# Minibinder mutations against a Roizmanbacteria chorismate mutase domain-containing protein

The target is a chorismate mutase domain-containing protein from Candidatus Roizmanbacteria.

Target sequence: MNIKNLRSEIDRIDNKILKLLKYRFQKVADIGRIKHESKTNLIDMKRWDSLMDEKIMIAKELNISKTLVERIWNLIHEESLRIEKNNK

Starting binder sequence: MLTMEEILAIAKRDNPDAYADVKSIYDYIMDAKRKLSKAEPGSPLAIMLEEKIRRRSDLFYIAWGVLKDN

Folding the sequences together gives this model.
Amino acid sequence: MNIKNLRSEIDRIDNKILKLLKYRFQKVADIGRIKHESKTNLIDMKRWDSLMDEKIMIAKELNISKTLVERIWNLIHEESLRIEKNNK
Amino acid sequence: MLTMEEILAIAKRDNPDAYADVKSIYDYIMDAKRKLSKAEPGSPLAIMLEEKIRRRSDLFYIAWGVLKDN
Repeated sequence: MNIKNLRSEIDRIDNKILKLLKYRFQKVADIGRIKHESKTNLIDMKRWDSLMDEKIMIAKELNISKTLVERIWNLIHEESLRIEKNNK
Repeated sequence: MLTMEEILAIAKRDNPDAYADVKSIYDYIMDAKRKLSKAEPGSPLAIMLEEKIRRRSDLFYIAWGVLKDN
């Protein structure tokens, strides 16, 4: 086992992460269109709290830093809000 | 750095749609603060409420940063 092979595996995993983000943002864009059509507020605090509680619970189970997961999902939510705002 | 209350005043005057969104977050923050004031210090409930206040506060500033340019 060598570092070159491990870096290749990480690169492959990173590409999968990017594809999943693309699919997630496609769903967010569909949601944004529905919210604009129904004149619904962009932020749903009950949904947001539930989502964050779940991700932090899963992070604990996977032994992933809670702080890292919070920062990642804050960035994801920032981009998602931008997508929803702009998807008219 | 503007406080949440300063942001709410600006948003209410200048951007009603953004105001509706950030005010919703603010109300959740204030509700958690009220519950925290009644919780036993250091208890699991108090710790959970402190974390919710922090996370919701982060969301408040994120949302304002994105929504203010409308």

All structures and binding effects here are computed and would need to be confirmed by experiment.

1. The first mutant changes binder isoleucine 25 to leucine and asparagine 70 to tyrosine. Ile25, in helix 2, rests against target Ile43 and Met45, while the terminal Asn70 touches target Lys85. Predicted binding is much weaker, so the starting design remains the running best. Both new residues keep the same partners, and binder Arg55 shifts from target Ile56 toward Asp49 and Met52. These contacts do not explain the loss or show which mutation causes it.

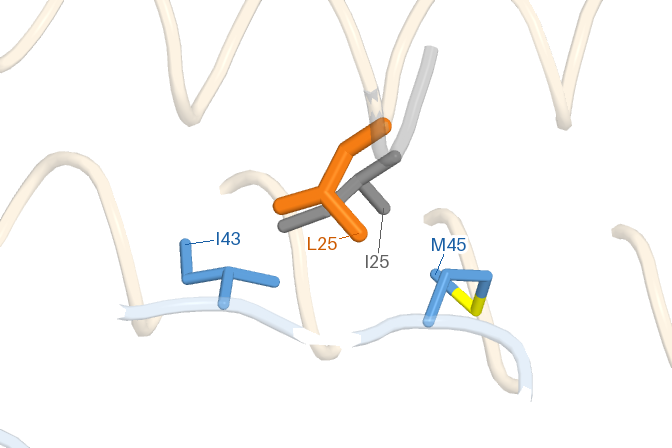
Isoleucine 25 to leucine, with the old side chain in gray, the new one in orange, and target Ile43 and Met45 in blue. Throughout, dashed lines are the polar contacts of just the one model drawn; the text follows the consensus of the predictions, so the two can differ.

2. In binder helix 3, leucine 59 goes to tyrosine and valine 66 to phenylalanine. Leu59 lies against target Met45 and Trp48; Val66 touches target Leu81 and Arg82 and makes a backbone hydrogen bond to Lys85. The mutant underperforms badly in silico and is dropped. Tyr59 adds a hydrogen bond to target His77 and Phe66 reaches target Leu42, but binder Asp21 loses its hydrogen bonds to the target backbone. One or both rings may displace the binder enough to break them.

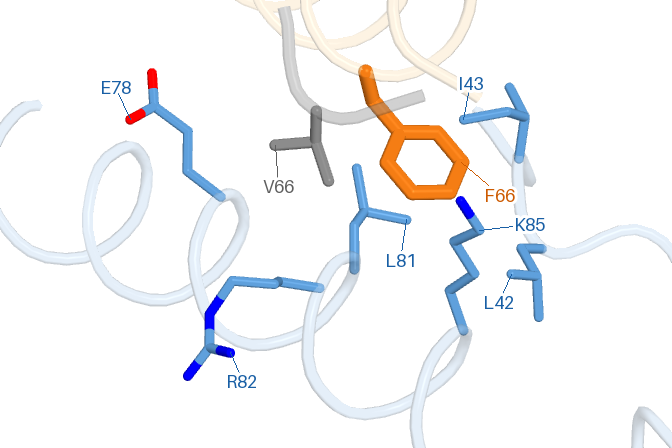
Valine 66 to phenylalanine, with target Leu42, Ile43, Glu78, Leu81, Arg82 and Lys85.

3. Binder alanine 20 changes to phenylalanine and glutamate 51 to arginine. Ala20, in helix 2, grazes target Asn41, and Glu51, in helix 3, forms a salt bridge with target Lys66. The pair is predicted to impair binding severely and is discarded. Phe20 finds no lasting partner, Arg51 hardly meets the lysine, and binder Asp21 again loses its bonds to the target backbone. Turning an attraction into a repulsion is a likely contributor.

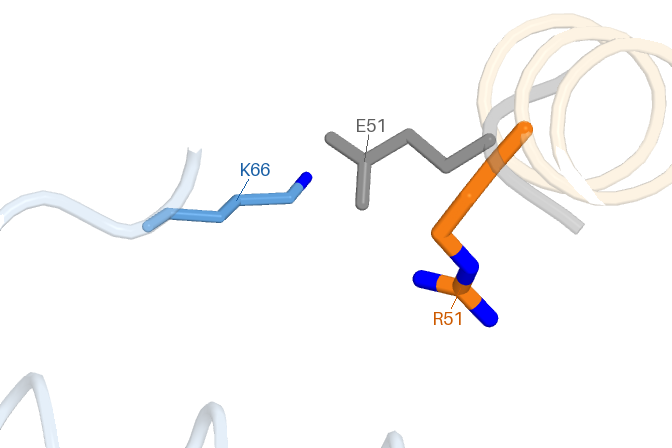
Glutamate 51 to arginine, with target Lys66.

4. In binder helix 2, aspartate 21 goes to asparagine and isoleucine 25 to valine. Asp21 hydrogen-bonds to the backbone of target loop residues Leu42 and Ile43, and Ile25 contacts target Ile43 and Met45. This mutant is predicted to bind more tightly and becomes the running best. Asn21 retains the hydrogen bonds and now leans on target Asn41, Val25 keeps the same partners, and binder Arg55 gains a salt bridge to target Glu70. A neutral amide may be easier to bury against the loop than a charge, though the two mutations' effects cannot be separated.

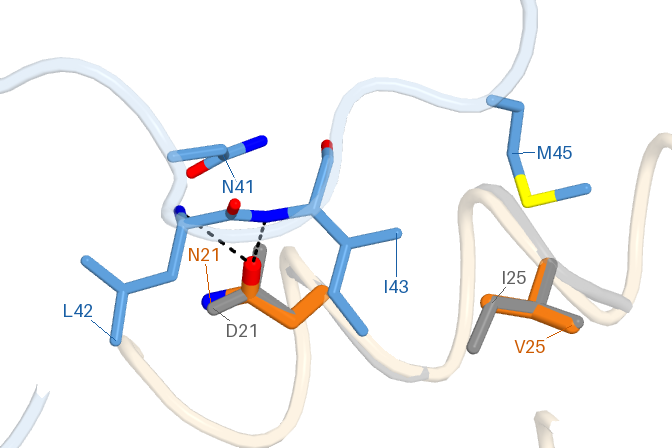
Aspartate 21 to asparagine and isoleucine 25 to valine, with target Asn41, Leu42, Ile43 and Met45.

5. Binder arginine 56 changes to tyrosine. From helix 3, the arginine touches target Met45 and forms a salt bridge with Asp49. The mutation is predicted to improve binding and is carried forward. Tyr56 lies against target Met45, Trp48 and Asp49 and hydrogen-bonds to the aspartate, while binder Lys52 takes over the salt bridge. The ring probably covers this largely nonpolar patch better while still offering the acid a polar partner.

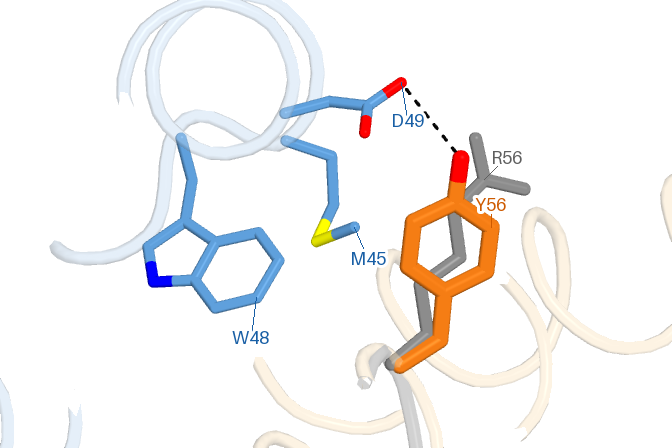
Arginine 56 to tyrosine, with target Met45, Trp48 and Asp49.

6. Binder asparagine 21, which hydrogen-bonds to the backbone of target Leu42 and Ile43, goes to valine. Predicted binding is weaker, and Asn21 stays. Val21 touches only target Ile43, a contact that binder Val25 now loses. Valine's side chain cannot hydrogen-bond, and new bonds from binder Ala20 and Tyr28, to target Asn41 and Lys46 respectively, apparently fail to compensate.

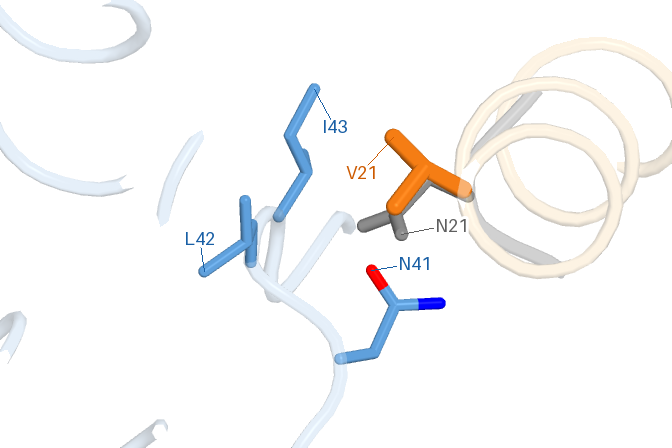
Asparagine 21 to valine, with target Asn41, Leu42 and Ile43.

7. In binder helix 3, alanine 63 changes to glutamine and leucine 67 to isoleucine. Ala63 lightly brushes target Ile43 and Leu81, and Leu67 rests on target Lys85. The mutant underperforms the running best by a wide margin in silico and is set aside. Its placement on the target is too uncertain for contacts to be read. Glutamine might crowd a nonpolar gap, or the branched isoleucine might disturb the helix, but both ideas are conjecture.

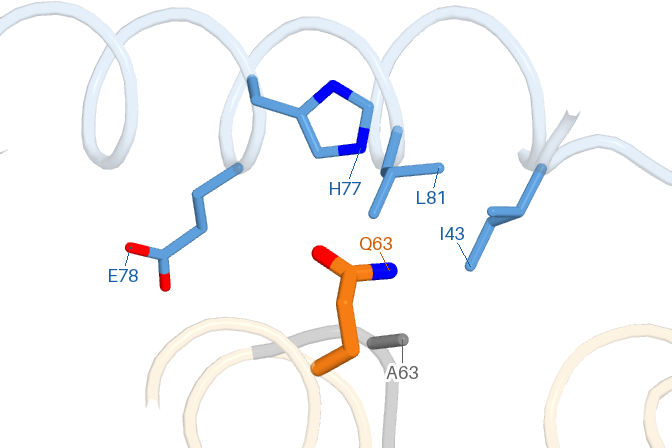
Alanine 63 to glutamine, with the mutant overlaid on the earlier design's pose beside target Ile43, His77, Glu78 and Leu81.

8. Binder glutamate 51, the salt-bridge partner of target Lys66, goes to lysine. The mutant is predicted to bind far more weakly and is not kept. Lys51 has no stable contact, binder Arg55 loses its bridge to target Glu70 and its contact with Ile56, and binder Tyr56 leaves target Trp48. This single mutation, consistent with mutant 3, suggests that a positive charge facing target Lys66 unsettles this stretch of helix 3.

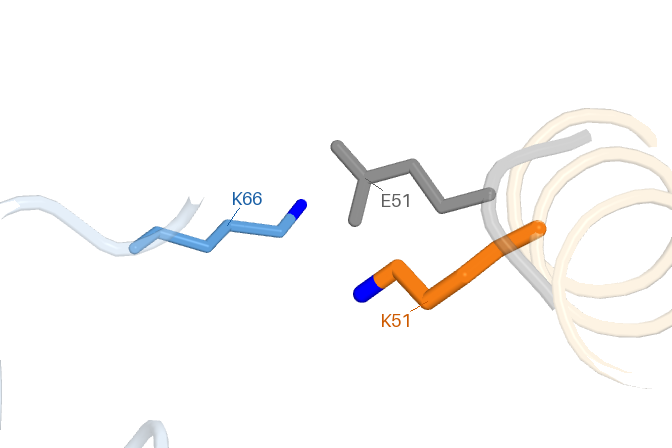
Glutamate 51 to lysine, with target Lys66.

9. Binder asparagine 21 changes to glutamine and arginine 54 to glutamate. Asn21 bonds to the target loop backbone, and Arg54, in helix 3, pairs with target Glu70. Together the mutations are predicted to impair binding, so neither is retained. Gln21 preserves the hydrogen bonds, whereas Glu54 has no regular partner. An acid near target Glu70 may be unfavorable, although the longer, more flexible amide could also carry a cost.

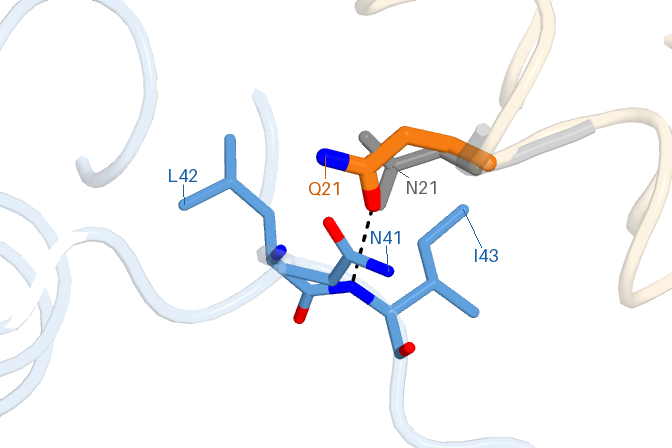
Asparagine 21 to glutamine, with target Asn41, Leu42 and Ile43.

10. In the binder's tail, aspartate 69 goes to glutamine. Asp69 hydrogen-bonds through its backbone to target Lys85. Predicted binding is essentially unchanged, and the running best stands. Gln69 makes the same bond, which suggests that the side chain matters little here.

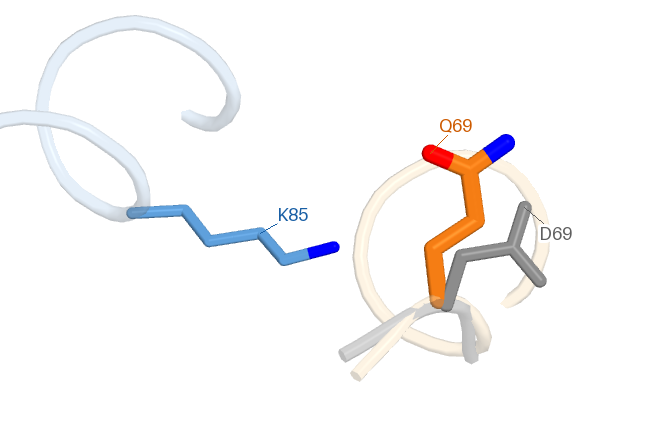
Aspartate 69 to glutamine, with target Lys85.

11. Binder valine 66, which sits against target Leu81 and Arg82, changes to alanine. The mutant is predicted to bind more weakly, so valine remains. Ala66 still touches target Leu81 and keeps the backbone bond to Lys85, but no longer reaches Arg82. A methyl group probably covers too little of this target helix.

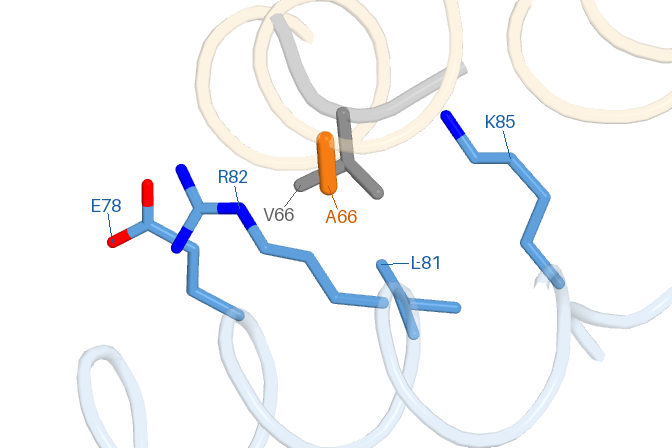
Valine 66 to alanine, with target Glu78, Leu81, Arg82 and Lys85.

12. Binder asparagine 21 goes to leucine and glutamate 51 to aspartate. Asn21 bonds to the backbone of target Leu42 and Ile43, and Glu51 pairs with target Lys66. Predicted binding is far weaker, and the mutant is dropped. Leu21 lies along the loop without hydrogen bonds, Asp51 preserves the salt bridge, and binder Arg55 loses contact with target Trp48. Given mutant 6, the missing hydrogen bonds seem the likeliest cause.

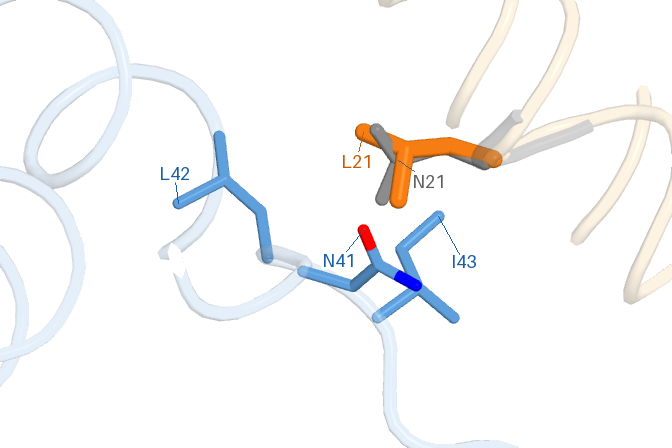
Asparagine 21 to leucine, with target Asn41, Leu42 and Ile43.

13. Binder isoleucine 7 changes to valine and leucine 59 to phenylalanine. Ile7, in helix 1, has no persistent contact with the target, while Leu59 touches target Met45 and Trp48. The combination underperforms in silico and is not adopted. Val7 stays off the interface, and Phe59 meets target Ile43 and Met45 but not Trp48. The cost could come from the ring's placement or from looser packing within the binder.

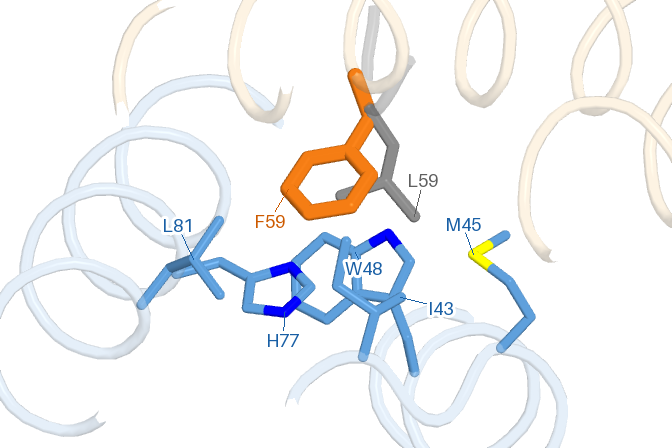
Leucine 59 to phenylalanine, with target Ile43, Met45, Trp48, His77 and Leu81.

14. Binder tyrosine 28 goes to tryptophan and arginine 54 to glutamine. Tyr28, in helix 2, contacts target Met45, and Arg54 forms a salt bridge with target Glu70. The mutant performs about as well in silico as the running best, which stays in place. Trp28 extends to target Lys46 and Asp49, while Gln54 gives up the bridge. A gain and a loss may cancel, or neither may matter much.

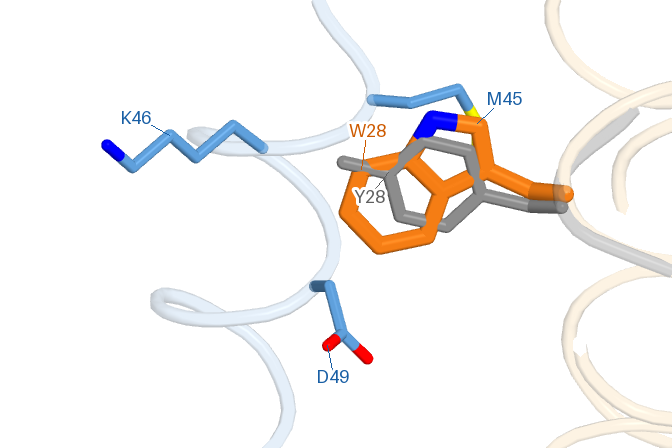
Tyrosine 28 to tryptophan, with target Met45, Lys46 and Asp49.

15. Binder glutamate 51 changes to aspartate and leucine 59 to phenylalanine. Glu51 pairs with target Lys66, and Leu59 rests on target Met45 and Trp48. The mutant outperforms the running best in silico and replaces it. Asp51 holds the salt bridge despite lying near target Glu70, and Phe59 spans target Ile43, Met45, Trp48 and Leu81. Fuller coverage of this hydrophobic patch is a plausible reason. Each mutation also appears in a pair with weaker predicted binding (mutants 12 and 13), so the accompanying change seems to matter, and neither can take sole credit.

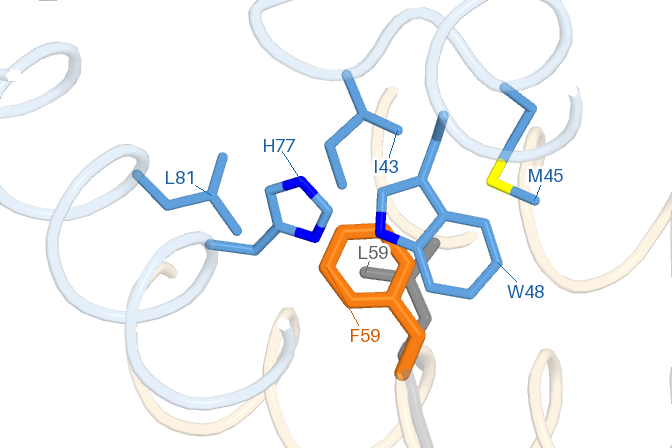
Leucine 59 to phenylalanine, with target Ile43, Met45, Trp48, His77 and Leu81.

16. In binder helix 3, arginine 55 goes to lysine. Arg55 forms salt bridges with target Asp53 and Glu70 and lies against Ile56. Predicted binding is weaker, so arginine is retained. Lys55 still touches target Ile56 and Glu70 but bridges to neither acid. Positive charge alone appears insufficient, probably because arginine's broad guanidinium group can link acids that lysine's amine cannot.

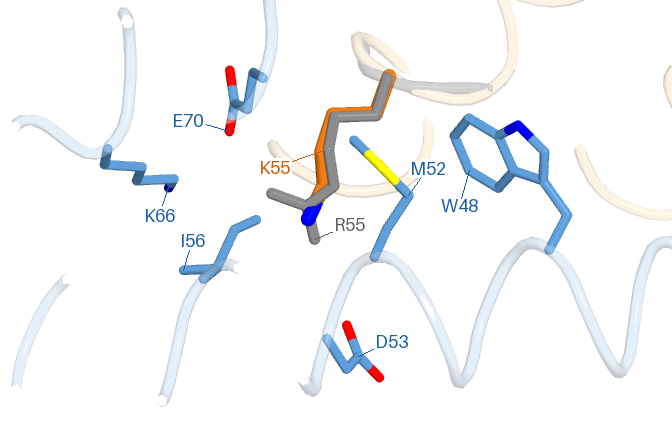
Arginine 55 to lysine, with target Trp48, Met52, Asp53, Ile56, Lys66 and Glu70.

17. Binder alanine 20, in glancing contact with target Asn41, changes to valine. Predicted binding stays about level, and the mutation is not carried forward. Val20 likewise only skims target Asn41, while binder Asn21 loses its contact with that residue. The added bulk seems to find little to cover at this edge of the interface.

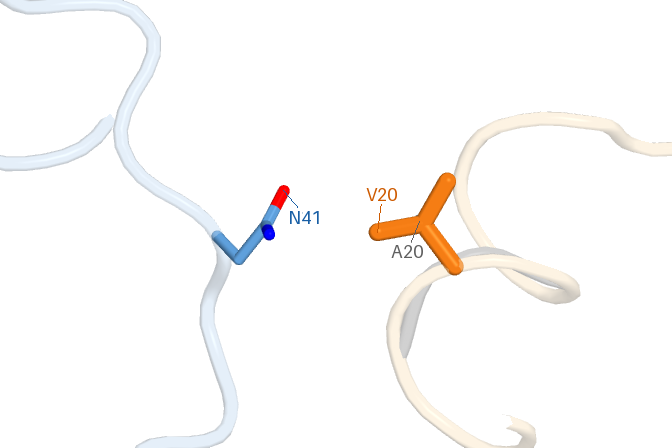
Alanine 20 to valine, with target Asn41.

The overall best is mutant 15, which is predicted to bind far more tightly than the starting design. It carries aspartate 21 to asparagine, isoleucine 25 to valine, glutamate 51 to aspartate, arginine 56 to tyrosine and leucine 59 to phenylalanine.

Final binder sequence: MLTMEEILAIAKRDNPDAYANVKSVYDYIMDAKRKLSKAEPGSPLAIMLEDKIRRYSDFFYIAWGVLKDN

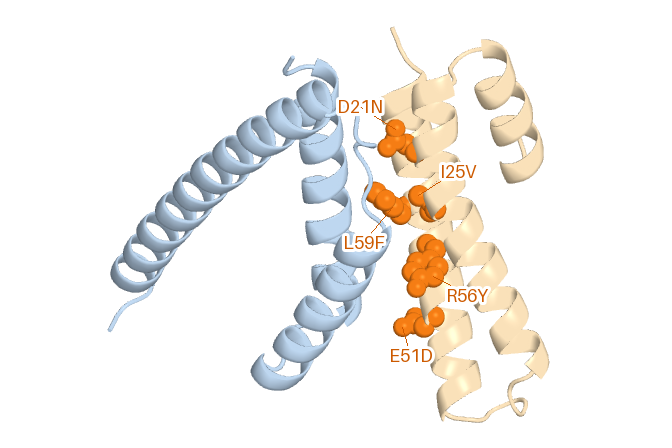
The final complex, with the target in pale blue, the binder in pale orange and side chains that differ from the start as orange spheres.

The predictions favor a binder that covers the hydrophobic patch formed by target Ile43, Met45, Trp48 and Leu81. Binder Tyr56 contributes a ring while hydrogen-bonding to target Asp49. Binder Phe59 and Val25 also cover the patch, though their support comes only from paired mutations. At binder position 66, valine is favored over alanine for reaching target Leu81 and Arg82.

Around this patch, the predictions favor specific polar groups on the binder: a hydrogen-bonding side chain such as asparagine at 21 for the backbone of target Leu42 and Ile43, an acid at 51 for target Lys66, and arginine at 55 between target Asp53 and Glu70. They disfavor nonpolar residues at binder position 21, positive charge at 51 and lysine at 55. Binder Tyr59 with Phe66, Gln63 with Ile67, and Leu25 with Tyr70 are strongly disfavored as pairs, whereas Val20 or Gln69 alone makes little predicted difference.